Substitutions in a minibinder against ribosomal N-acetyltransferase YdaF

The target is the ribosomal N-acetyltransferase YdaF: MRTEVDFLARGPRVGIRNFTLEDSEEFITLAAASRALHTPWLFPPTDPAAYATYANRLRTDPTRHGFLVCERSDGRIAGFININNVVEGAFLSGALGYGAFAPAAGRGLMAEGLGLVVRHAFTTLGLHRLEANIQPANAASINLVRRAGFRLEGYSPDFLFLDGAWRDHERWAITEEMTRRGGAGGARETPGARGHDDTTG

Starting minibinder: MEPEFELSSVIKFPNGDIVIYARPKDPDDLPDDFDPDFYSNAMVFVITPDGKIWSSRNTPQYRAAKRWVRRTFLGE

In silico complex, binder last:
């Protein structure tokens, strides 16, 4: 059982922490049990080899930051929230991917976890902005980000190829400034490298 | 032979940055590391006022898309 020493940040009921290879059995069991909740929006790994690839990418790829949302009471995994496609430099933005596991769904735990990830991104990772691209029919996901203070920014027709087709997405975004209006700003880590700039040619 | 791309969305920021969301017209031209679990197969490019184009990756698919972005939005 994981302890509070592993949490990067914590709220009243949940903490967020990094993926580890030791989480494989719990994660894939929960993902397999949650297929009805995730389909057709989300396809997390459900076997150990896929999990190892997934977790290693989150650990080693500088454009990704993966977080497990865990209940503080017993350390069980409630869900996951990942920041993907990070573009640093002038943009300082990442795109969220997330899912609750069935035992924790509908209990507000992911909303608390998302608030922790947003604060961590702006105070520790030095990002300026997070976006969530959400299919319009996915009302639960839209409600989650709306309650977390994300603003509908735009609409992207045929945005992502998912489940055999190009799917429309709504673009929801939150910026550091939007959180500062409600409270004090935190210290920022300076981002390391910019995104890829291939000027040889 | 060059993959074809389309503009999915664009954001213009007051500081002069332009953010381009691009997609390949043919899903067979999606990045080889496509993973729907990451919700990151949208190709995002930032054009800064000095004309540099930034992206999160430098794969062959991203390089092809960056060439399309440069031609479409910077004229060469």

Every structure and outcome here is a computed prediction, and none is a laboratory measurement.

The modeled complex suggests that Y21→R with F38→E greatly loosens binding relative to the template, meaning the best design so far, here the starting sequence. In the template, binder Y21 on strand 2 hydrogen-bonds to target E131 and rests against F159 and R171, while binder F38, in a loop, lies against target Y54 and L58. With both rings replaced by charged groups, the mutant cannot be placed reliably on the target. Neither substitution is kept.

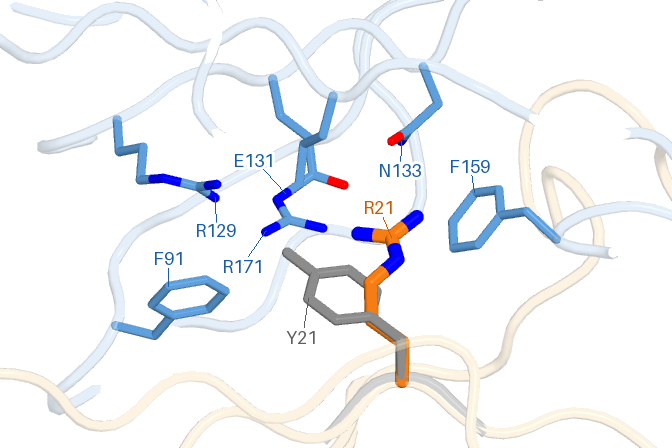
Y21→R overlaid on the template pose near target E131, F159 and R171, with the old side chain gray, the new one orange and target residues blue. Only one of the repeated predictions is pictured each time, with dashes for its possible hydrogen bonds; only those that persist from model to model count as bonds in the text.

For F13→M with Y39→R, the prediction is sharply reduced binding. Binder F13 on strand 1 originally meets target F91, and binder loop residue Y39 contacts target L42 and G97 and hydrogen-bonds to the W41 backbone. Either lost ring may matter, but the mutant has no dependable bound structure to show which. The template stands.

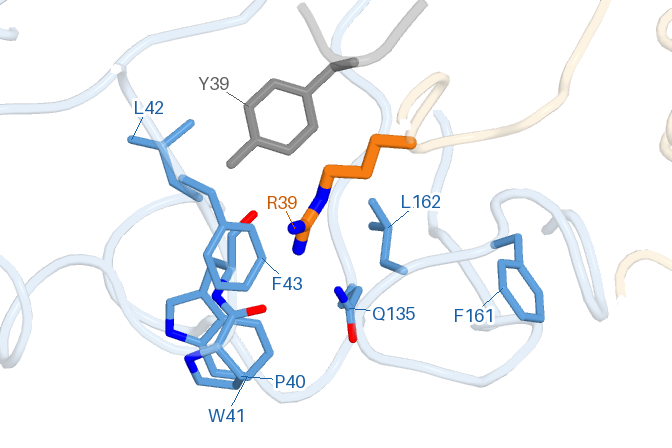
Y39→R overlaid on the template pose near target W41, L42 and F43.

The pair Y21→G and P27→I is computed to be strongly destabilizing for binding, and is dropped. Glycine removes the side chain that bonds to target E131, and isoleucine replaces a loop proline resting on target F161. The mutant's position on the target is uncertain. Both substitutions could also make the binder's backbone less rigid.

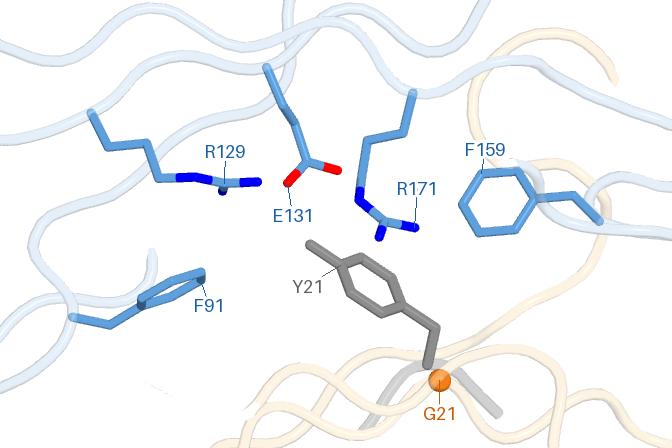
Y21→G overlaid on the template pose near target E131, F159 and R171.

Put simply, R57→F is expected to make the binder stick far less tightly. This loop arginine forms a salt bridge with target D61, although it also lies near the like-charged target R64. The mutant yields no trustworthy complex, suggesting that the salt bridge is worth more than relief from that repulsion. Arginine stays.

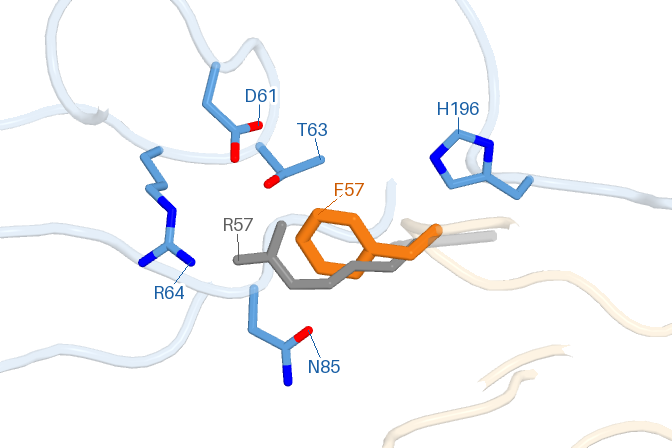
Binder R57→F overlaid on the template pose near target D61, T63 and R64.

Introduced together, S8→A and F34→D are a predicted improvement, and this mutant becomes the template. Binder position 8, on strand 1, contacts target F159 before and after, and alanine may suit the ring better than polar serine. In the loop, F34 only grazes target F161, and D34 only grazes target T53 and R57, so a little-used hydrophobic group gives way to an acid near a positive charge. Either substitution could account for the gain, which comes despite a lost salt bridge between binder R23 and target D158.

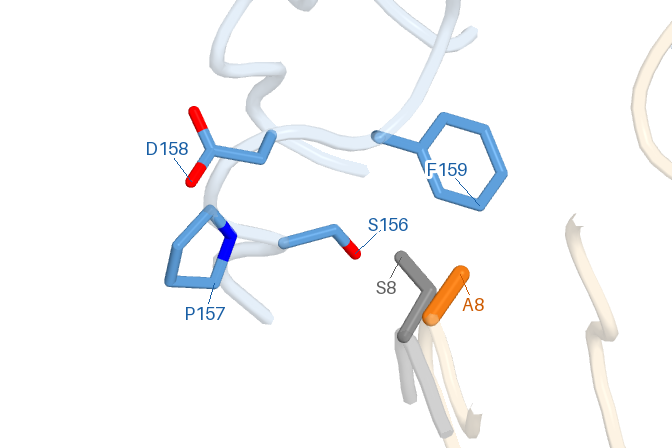
S8→A beside target S156, P157, D158 and F159.

On this prediction, I11→E would make binding weaker. On strand 1, the glutamate keeps isoleucine's contact with target R171 and adds a salt bridge to it, but also approaches the acidic target E153. Binder S9 loses its hydrogen bond to target S156. These costs plausibly outweigh the new charge pair, and I11 is retained.

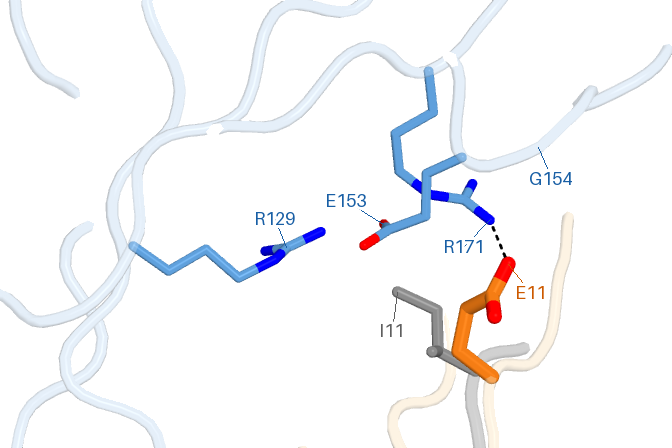
I11→E beside target R129, E153 and R171.

The modeled complex suggests that D17→N with D37→F tightens binding, and both are carried forward. On strand 2, N17 hydrogen-bonds to the backbone of target A90, which the aspartate hardly reaches. In the loop, D37 contacts target G97, whereas F37 lies among target F43, P44, P45, A50 and Y54. That largely nonpolar surface should suit a phenyl ring, though its contribution cannot be separated from that of the new hydrogen bond.

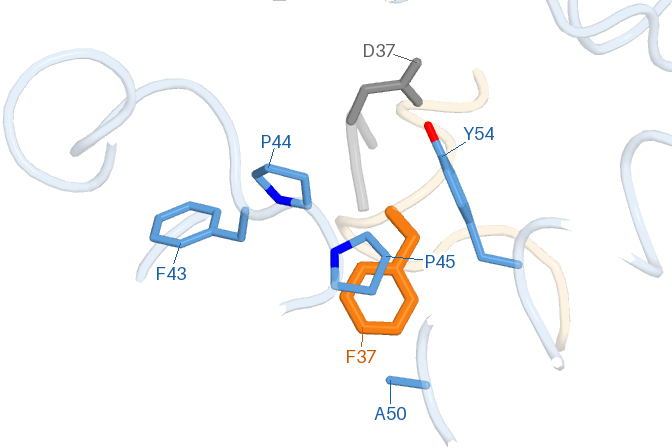
D37→F, with the earlier binder overlaid on the new pose, near target F43, P44, P45, A50 and Y54.

For A42→I, the prediction is enhanced binding, and the substitution joins the template. Alanine at this loop position touches target F159, while isoleucine reaches L160 as well, probably filling hydrophobic space that a methyl group leaves open. Elsewhere, binder D34 gains a salt bridge with target R57, and binder S9 and F13 gain contacts with target F159 and R129, respectively. Binder R23 loses a hydrogen bond to the target P157 backbone.

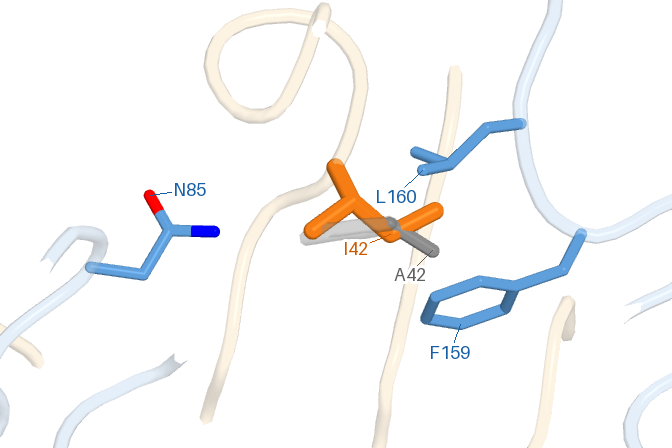
A42→I beside target N85, F159 and L160.

The pair I42→R and R57→Q is computed to be strongly destabilizing for binding, so the template is unchanged. Binder R42 still lies against target F159 and L160 and adds a salt bridge to E131. Binder Q57, however, gives up the salt bridge to target D61 and the hydrogen bond to T63. That loss fits the R57→F result, although a charge in the hydrophobic site at position 42 may also be costly.

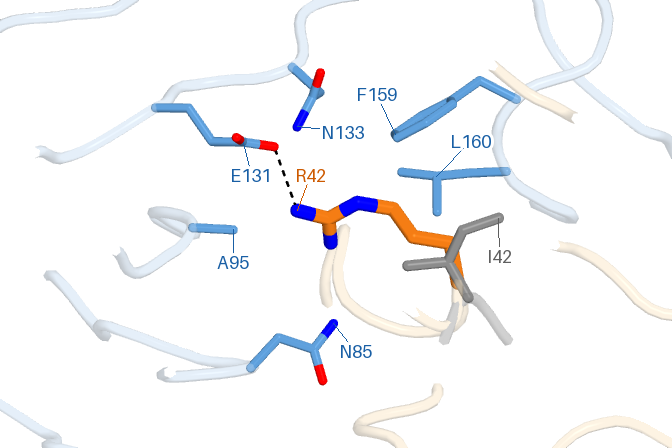
I42→R beside target E131, F159 and L160.

Put simply, Y21→L with Y39→H is expected to make the binder stick much less tightly. In the current template, binder Y39 nestles among target N84, A95, L96, N133 and L160, hydrogen-bonding to N133 and the L96 backbone. Histidine may be too short to do the same, and leucine cannot replace the hydrogen bond from binder Y21 to target E131. No reliable binding arrangement emerges, and both tyrosines are kept.

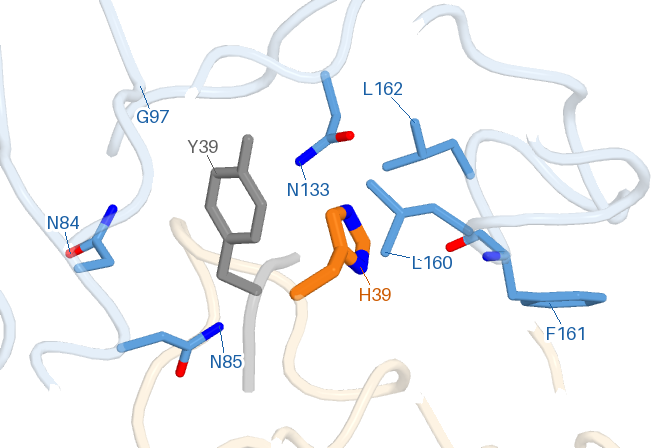
Y39→H near target N84, N85, N133 and L160.

Introduced together, P36→A and S56→T are a predicted setback and are not adopted. In the binder's loops, A36 still touches target Y54 but loses proline's contact with P44 and its backbone hydrogen bond to F43, while T56 extends serine's contact with target T63 to N85 and V87. Binder F37 shifts away from target L42 and F80, and binder D34 loses its salt bridge. Proline may therefore help hold its neighbors in place.

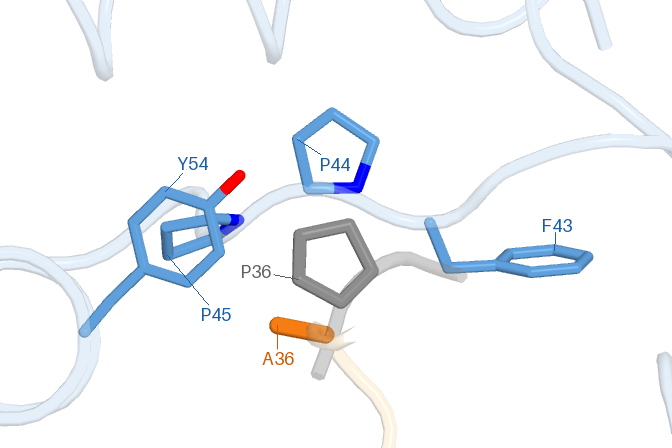
P36→A beside target F43, P44, P45 and Y54.

On this prediction, I11→V with F13→R would make binding far weaker. The shorter valine scarcely reaches target R171. Binder R13 forms a salt bridge with target E153, but gives up the ring's packing against F91 and R129 and brings a positive charge close to the latter. A charge pair seems a poor exchange for packing along strand 1, and the template stands.

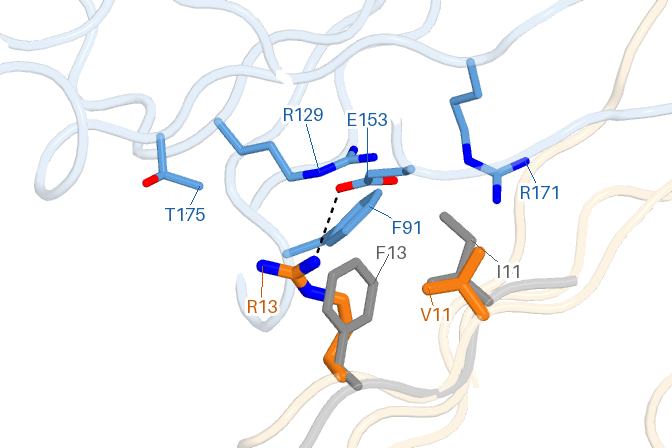
F13→R and I11→V near target F91, R129, E153 and R171.

The modeled complex suggests that Y21→D with P36→Y greatly loosens binding, and neither is kept. Binder D21 still touches target F159, but faces E131 with a like charge in place of a hydrogen bond. Binder Y36 spreads over target P44, P45, A50 and Y54 without the backbone bond to F43. Binder S9 also loses its hydrogen bonds to target S156 and R171. Repulsion and an altered loop could both contribute.

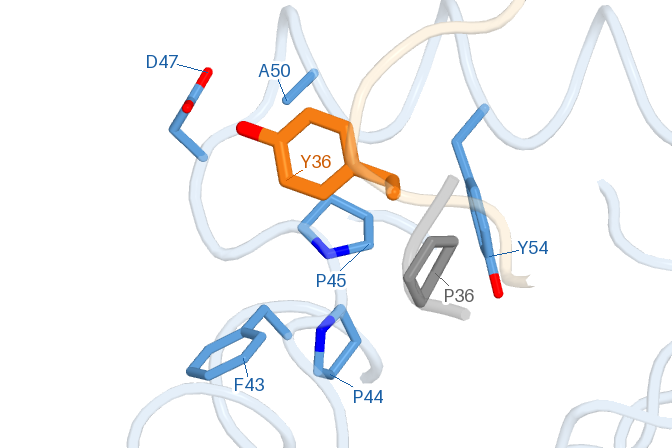
P36→Y near target F43, P44, P45, A50 and Y54.

For N17→D with F38→D, the prediction is reduced binding, leaving the template as it is. Restoring D17 removes the hydrogen bond to target A90. Binder D38 trades the ring's contacts with target F43 and L162 for salt bridges to target R57 and R64, and binder P36 loses its hold on target F43, P44 and Y54. The new charge pairs apparently do not cover these losses.

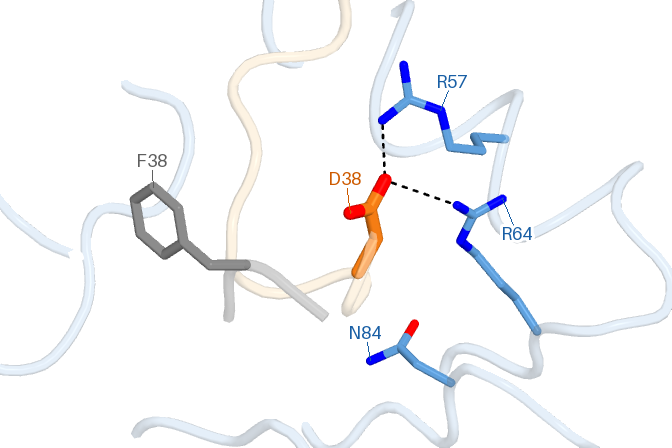
F38→D, with the earlier binder overlaid on the new pose, near target R57, R64 and N84.

The substitution A8→L is computed to be strongly destabilizing for binding, and is dropped. Leucine touches target F159 as alanine does, but binder S9 loses its contacts with target S156 and F159, and binder R23 no longer packs against target D158. The bulkier side chain probably crowds this part of the interface.

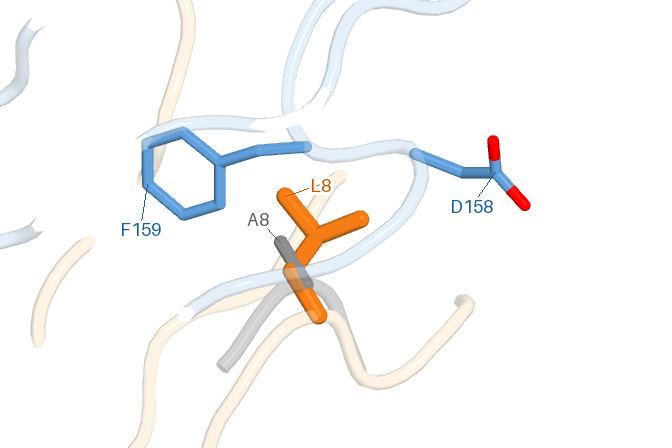
A8→L beside target D158 and F159.

The best design carries S8→A, D17→N, F34→D, D37→F and A42→I. Its interface is modeled with confidence, and it is predicted to bind far better than the starting minibinder.

Final sequence: MEPEFELASVIKFPNGNIVIYARPKDPDDLPDDDDPFFYSNIMVFVITPDGKIWSSRNTPQYRAAKRWVRRTFLGE

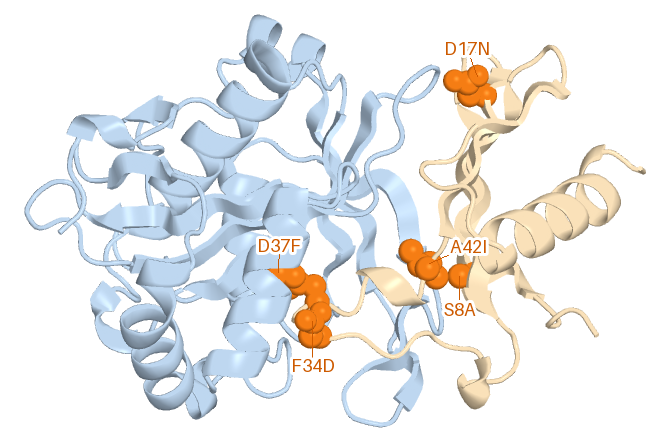
The final complex, with the target pale blue, the binder pale orange and side chains that differ from the start shown as orange spheres.

Against YdaF, the predictions favor a binder loop rich in aromatic and hydrophobic side chains. In the final model, binder P36 meets target F43, P44 and Y54, and binder F37 has settled among target L42, F80, N82, G97 and Y98. Binder F38 lies against target F43 and L162, and binder Y39 combines packing with hydrogen bonds around target L96 and N133. Isoleucine at binder position 42, against target F159 and L160, is the only gain shown by a single substitution.

On the binder's strands, the predictions favor a small residue at position 8, isoleucine at 11 and phenylalanine at 13. The preferred polar contacts join binder Y21 to target E131, binder N17 to the target A90 backbone, binder D34 to target R57, and binder R57 to target D61. The clearest things to avoid are bulk at 8, an acid at 11 and loss of arginine at 57. Paired substitutions also argue, less directly, against replacing P36 or the rings at 13, 21, 38 and 39, even where a new salt bridge forms in exchange.